Substitutions in an antibody Fv modelled against a DUF952 domain-containing protein

The Fv covered a mixed surface on a DUF952 domain-containing protein from Alphaproteobacteria: a short helix and strand near the C-terminus, flanked by charged residues from other helices and loops. All structures and binding outcomes were computational estimates, and none was measured.

Target sequence: MKVHCNVVYRVFKKEEFEEFKNKELFSGNTLDKESGFIHLSTKKQIFGTITKYYLEEKDLKVVKFNTSDLKHKLKWEKSRDEDFFPHFYGILRFDWITEIL

Starting Fv: VH: QVHLVQSGSELKKPGASVKVSCKASGYTFTDDELKWVRQAPGQGLEWMGWIDTDTGEPAYAQGFTGRFVFSLDTSVDTAFLEISSLKTEDTGIYYCATTPSGDDDDSYSYRYSLAVWGRGTLVTVSS VL: QSVLTQPPSASGTPGQSVNISCSGSSSNIGNFSVYWYQQLPGTAPKLLIYRSDFRRSGVPDRFSGSKSDTSASLAISGLRSEDEADYYCATKDLETQQFLFGGGTKLTVL

Binder residues carry H: (heavy chain) or L: (light chain), and target residues have no prefix. Numbering is sequential along each chain and follows no antibody scheme.

In the starting model, H:D52 and H:R111 formed salt bridges with K71 and D69. L:F32 lay against F94 and D95 in the short helix, L:K92 hydrogen-bonded to the backbone of D95 and I97, and L:L94 and L:Q97 met T98 on the strand. L:G30, L:S33 and L:R51 reached the segment from K21 to E24. Each step was built on the incumbent, the best design up to that point, and compared with it.

Step 1. L:D53S, in CDR-L2, was expected to help and became the incumbent. Neither side chain made lasting contact with the target. Elsewhere, L:N31 gained a hydrogen bond to K21, and H:Y110 lost its packing against E24. Removing a negative charge may have acted indirectly, but the contacts gave no clear explanation.

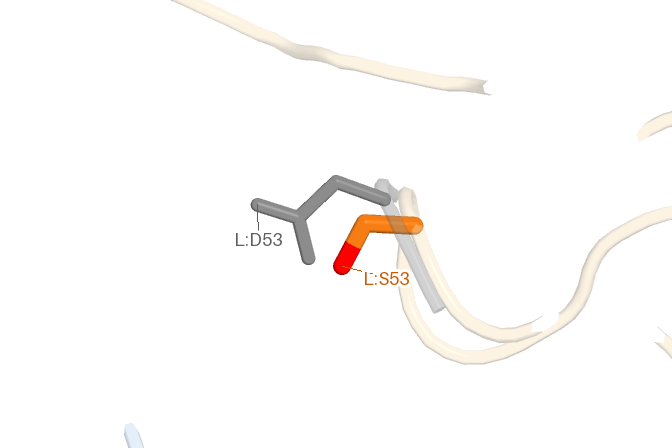
L:D53S, with no target residue near enough to draw; close-ups show the old side chain in gray, the new in orange and target residues in blue. Dashes in these pictures mark polar contacts in a single prediction; the text follows the consensus of the predictions, so the two can differ.

Step 2. H:Y110F, in CDR-H3, left predicted binding essentially unchanged and was not kept. The tyrosine had only grazed E24, R93 and D95, whereas phenylalanine packed against E24 and L25, and L:R51 gained a salt bridge with E24. The added contacts brought no net benefit.

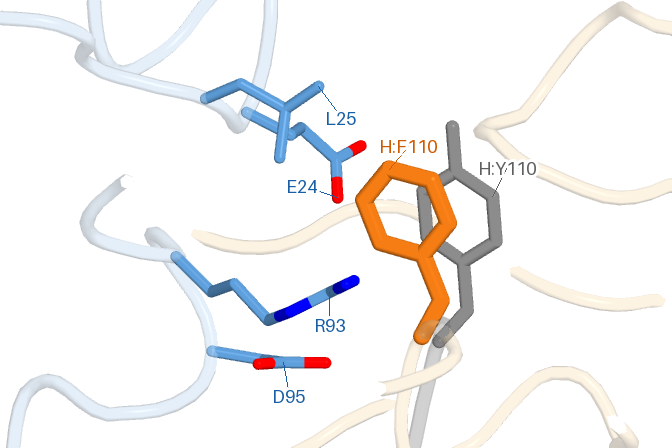
H:Y110F with target residues E24, L25, R93 and D95.

Step 3. H:Y110E/L:K92R was strongly disfavored by the calculation. The variant could not be placed reliably on the target, so its contacts were unknown. Glutamate may have been repelled by E24 and D95, or the bulkier arginine may have failed to reproduce the hydrogen bonds from L:K92, in CDR-L3, to the D95 and I97 backbone.

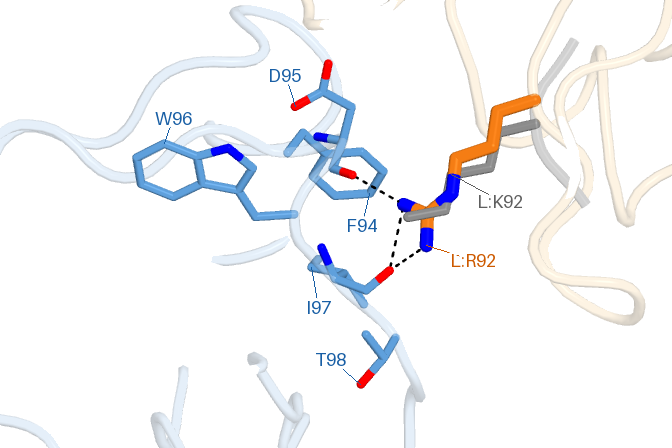
L:K92R with target residues F94, D95, W96, I97 and T98.

Step 4. With H:Y112H, in CDR-H3, predicted binding was weaker. Both rings rested against D95, so no lost contact accounted for the result. The larger tyrosine may have covered this spot better or supported the loop more effectively.

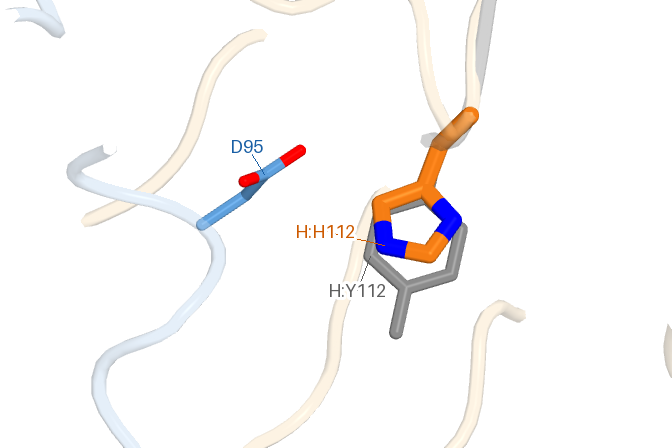
H:Y112H with target residue D95.

Step 5. H:D54E/H:Y108S made little difference to the prediction, and the incumbent stood. In CDR-H2, the longer glutamate turned a marginal contact with K71 into packing and a salt bridge. In CDR-H3, serine gave up the tyrosine's faint contact with R93, while L:Q97 lost its hydrogen bond to the T98 backbone. Gains and losses may have cancelled, or a further charge pair with K71 may have been worth little.

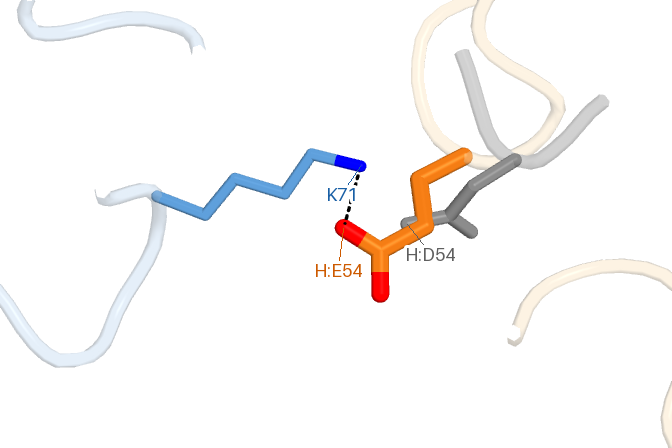
H:D54E with target residue K71.

Step 6. H:Y108F/L:N31H was expected to hurt. In CDR-L1, asparagine had hydrogen-bonded to K21 and packed against I100, but histidine only brushed these residues and F94. L:L94 also lost its packing against I100, although H:Y110 regained E24. H:F108 had no persistent contact where tyrosine had had little, so the loosening around I100 seemed the likelier cause.

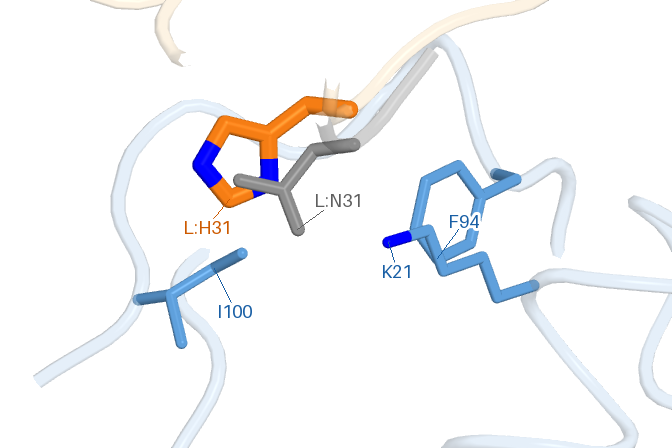
L:N31H with target residues K21, F94 and I100.

Step 7. L:N31L/L:Q97N strengthened predicted binding, and both substitutions were carried forward. Leucine gave up the hydrogen bond to K21 but packed against F94 as well as I100. In CDR-L3, the shorter asparagine still lay against T98 without bonding to its backbone. An improvement despite these lost hydrogen bonds suggested that covering the hydrophobic F94 and I100 mattered more, although neither substitution was tested alone.

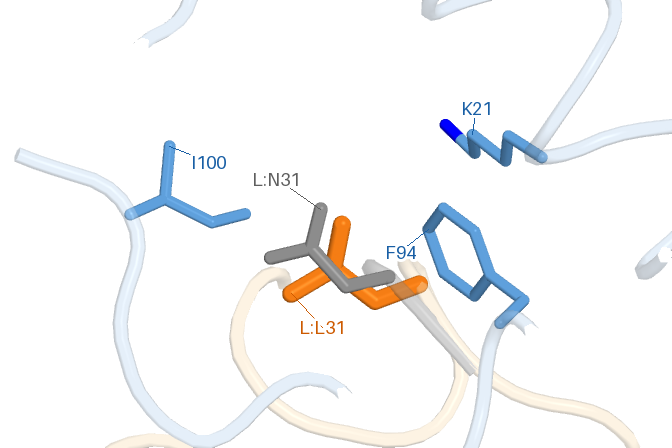
L:N31L with target residues K21, F94 and I100.

Step 8. For L:G30P/L:N97S, predicted binding was much weaker, and no dependable bound model emerged. L:G30 had made a backbone hydrogen bond to K21, and L:N97 had packed against T98. Proline restricts the backbone and lacks an amide hydrogen, so it may have distorted CDR-L1; serine may also have been too short to cover T98.

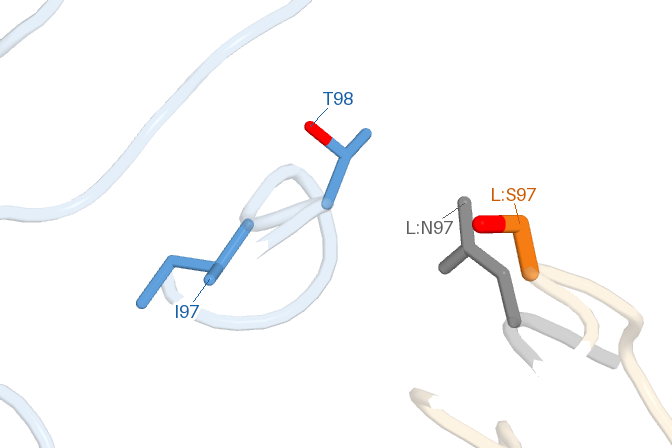
L:N97S with target residues I97 and T98.

Step 9. L:F32W/L:L94Y was expected to hurt badly, and the position of the Fv became uncertain. In the incumbent, L:F32 lay against F94 and D95, and L:L94 against I97, T98 and I100. Both replacements were larger, and either could have crowded an already close fit.

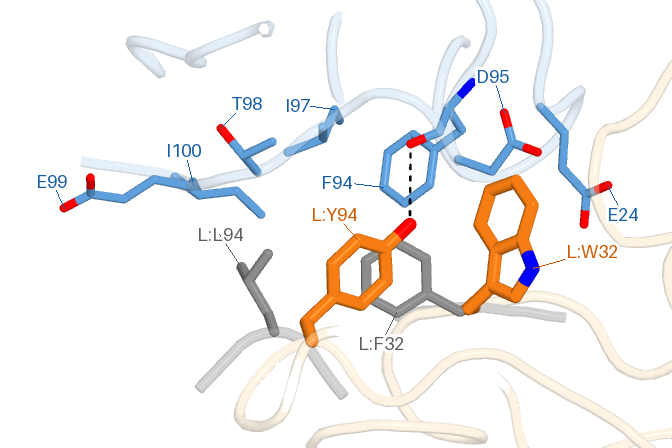
L:L94Y and L:F32W with target residues E24, F94, D95 and I97 to I100.

Step 10. H:S109T/L:S33G was disfavored by the calculation. In CDR-H3, threonine made a backbone hydrogen bond to R93, which serine had only skimmed in this incumbent, and L:L94 gained packing against E99. In CDR-L1, however, glycine removed the hydroxyl and with it the hydrogen bond to E24. That loss, perhaps with added loop flexibility, was the more plausible cause.

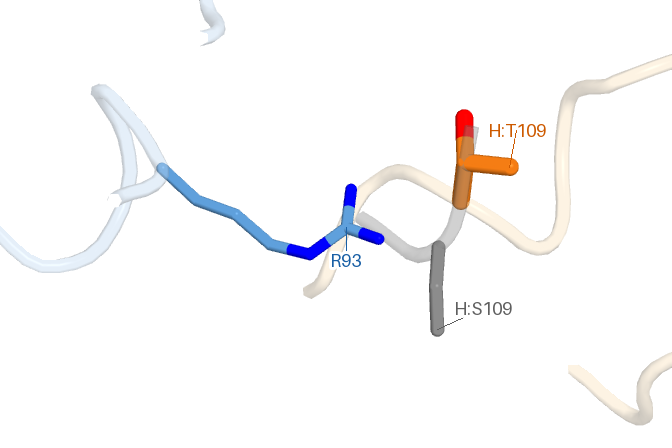
H:S109T with target residue R93.

Step 11. H:S109L/H:Y110L was neutral in the calculation and was not adopted. H:L109, like serine, made only glancing contact with R93. H:L110 packed against E24, R93 and D95, where tyrosine had been loosely engaged. Nonpolar contact with these charged residues apparently earned little.

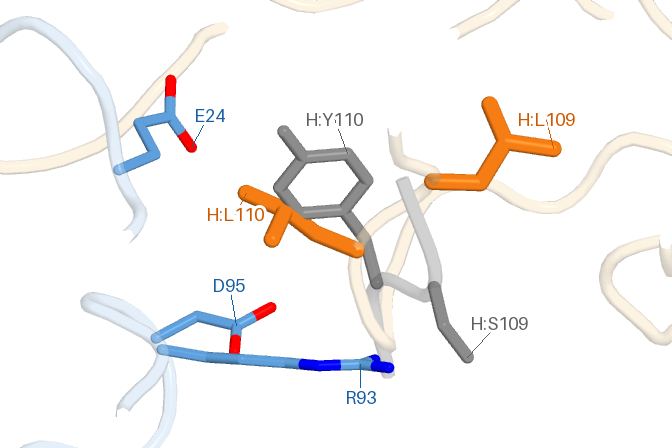
H:Y110L and H:S109L with target residues E24, R93 and D95.

Step 12. L:L31I/L:L94F made predicted binding far weaker, with no trustworthy model of the complex. The two leucines had shared I100 and between them covered F94, I97 and T98. Both replacements were hydrophobic, which pointed to shape: isoleucine branches closer to the backbone, and phenylalanine is larger and flat. Their separate effects were unresolved.

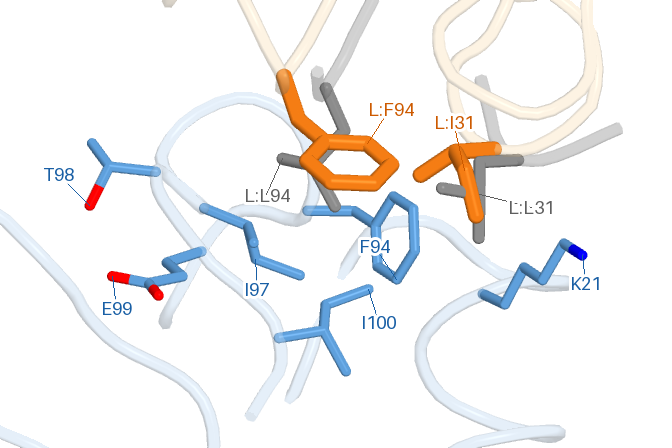
L:L94F and L:L31I with target residues K21, F94 and I97 to I100.

Step 13. H:Y110F, now made on the incumbent from step 7, again had no appreciable effect on predicted binding and was set aside. Phenylalanine packed against E24, whereas tyrosine had lightly touched E24 and D95. The tyrosine hydroxyl thus appeared dispensable in both backgrounds.

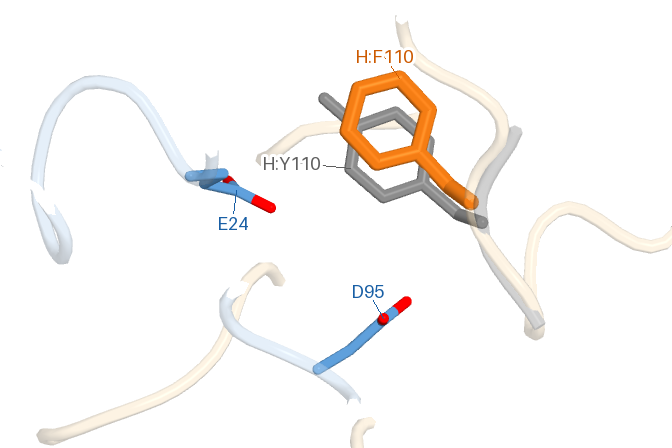
H:Y110F with target residues E24 and D95.

Step 14. L:L94K/L:N97S was heavily disfavored, and the calculation found no reliable binding arrangement. Lysine would have brought a charge to the site where leucine covered I97, T98 and I100, and serine shortened the side chain facing T98. Either could have loosened the hold of CDR-L3 on the strand.

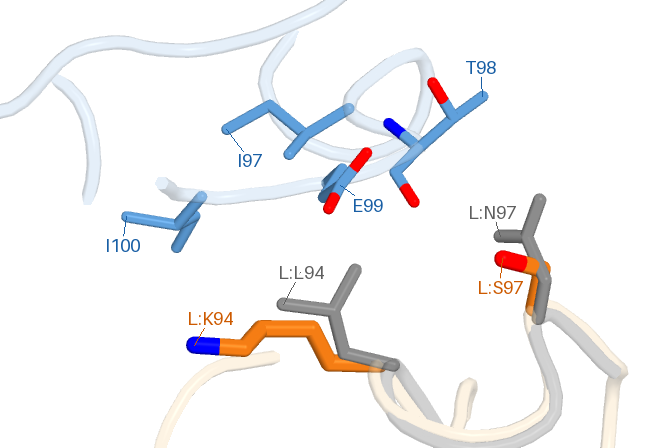
L:L94K and L:N97S, laid onto the incumbent's pose, with target residues I97 to I100.

Step 15. H:Y110S/L:F54E was favored by the calculation and became the incumbent. Serine hydrogen-bonded to D95, which the tyrosine had scarcely reached. A small donor plausibly suited this carboxylate better than the phenylalanine or leucine tried earlier. In CDR-L2, neither L:F54 nor L:E54 was in steady contact with the target, but an indirect contribution could not be excluded.

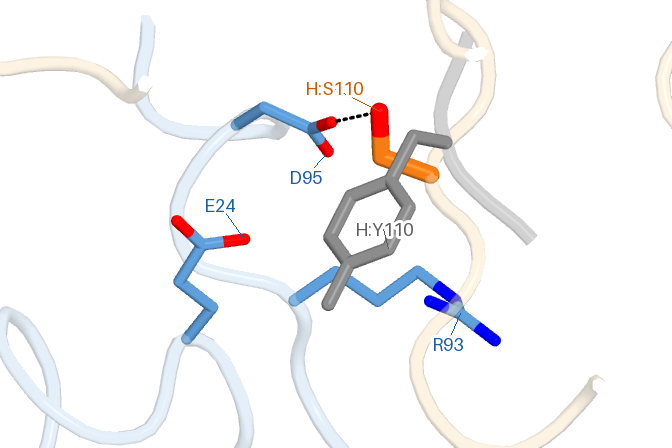
H:Y110S with target residues E24, R93 and D95.

Step 16. With H:D54F/L:F32N, predicted binding fell sharply. The small, polar asparagine retained only a trace of contact with F94, where the aromatic ring had covered F94 and D95. H:F54 lost the aspartate's marginal contact with K71. The lost packing at L:32 was probably the larger cost, although removing an acid near K71 may have added to it.

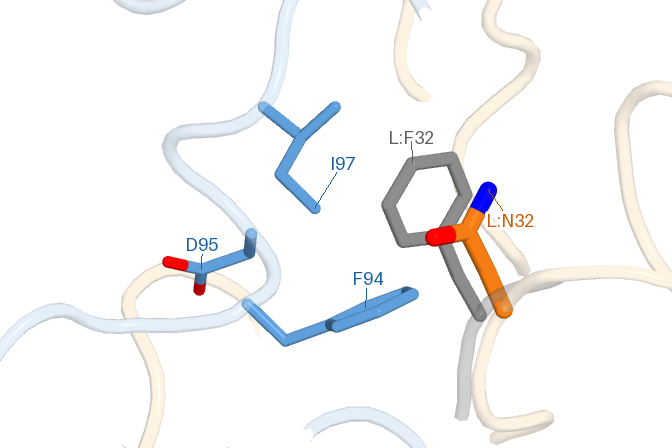
L:F32N with target residues F94, D95 and I97.

Step 17. H:S110V/L:L31S was expected to hurt considerably. Valine, lacking a hydroxyl, lost the hydrogen bond to D95 and merely brushed R93. L:S31 lost the leucine's packing against I100 and only grazed K21 and F94. Each substitution removed a contact made by a previously adopted residue, and the cost could not be divided between them.

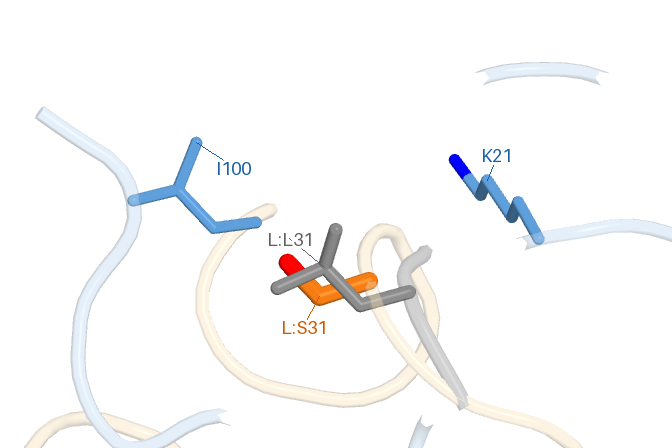
L:L31S with target residues K21 and I100.

Step 18. H:S109L left predicted binding about the same, and the incumbent was retained. Both residues hydrogen-bonded to R93 through the backbone, and H:S107 gained a backbone hydrogen bond to R93 as well. Reliance on the main chain probably explained why this position tolerated so different a side chain.

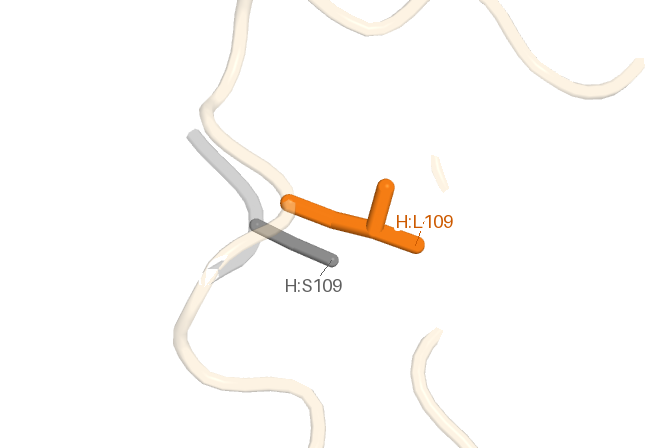
H:S109L, with no target residue near enough to draw.

The best design was the incumbent from step 15, carrying H:Y110S/L:N31L/L:D53S/L:F54E/L:Q97N. Its predicted binding was much stronger than that of the starting Fv, and its interface was modelled with confidence.

Final Fv: VH: QVHLVQSGSELKKPGASVKVSCKASGYTFTDDELKWVRQAPGQGLEWMGWIDTDTGEPAYAQGFTGRFVFSLDTSVDTAFLEISSLKTEDTGIYYCATTPSGDDDDSYSSRYSLAVWGRGTLVTVSS VL: QSVLTQPPSASGTPGQSVNISCSGSSSNIGLFSVYWYQQLPGTAPKLLIYRSSERRSGVPDRFSGSKSDTSASLAISGLRSEDEADYYCATKDLETNQFLFGGGTKLTVL

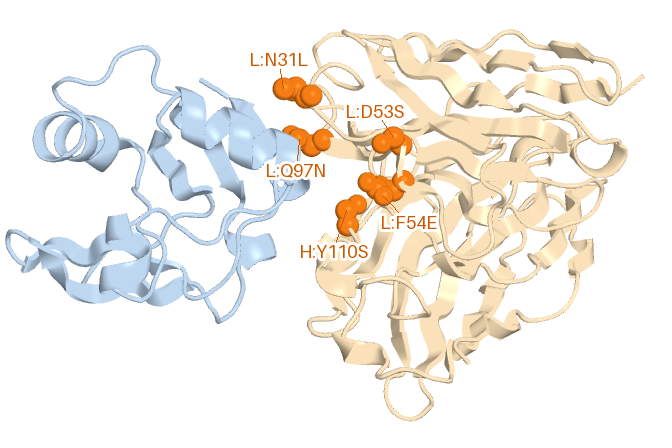
The final complex, with the target in pale blue, the binder in pale orange and side chains that differ from the start as orange spheres.

The predictions favored closely fitted nonpolar side chains over the target's short helix and terminal strand: leucine at L:31 against I100, phenylalanine at L:32 against F94 and D95, and leucine at L:94 against I97, T98 and I100. Around these, they favored serines at H:110 and L:33 bonding to D95 and E24, tyrosine over histidine at H:112, lysine at L:92 for the target backbone, glycine at L:30 beside K21, and asparagine at L:97 against T98. Serine was preferred to aspartate at L:53, away from direct contact. The salt bridges from H:D52 to K71 and H:R111 to D69 persisted but were never tested, and H:109 tolerated leucine.

Extra nonpolar packing from H:110 brought no predicted gain, nor did the variant with an added salt bridge to K71. Most disfavored variants carried paired substitutions, so individual liabilities remained inferences. With that limit, the predictions argued against shrinking or reshaping the leucine at L:31, changing the size of L:32, placing an aromatic or charged residue at L:94, stiffening L:30, shortening L:97 to serine, or removing the hydroxyls that met E24 and D95.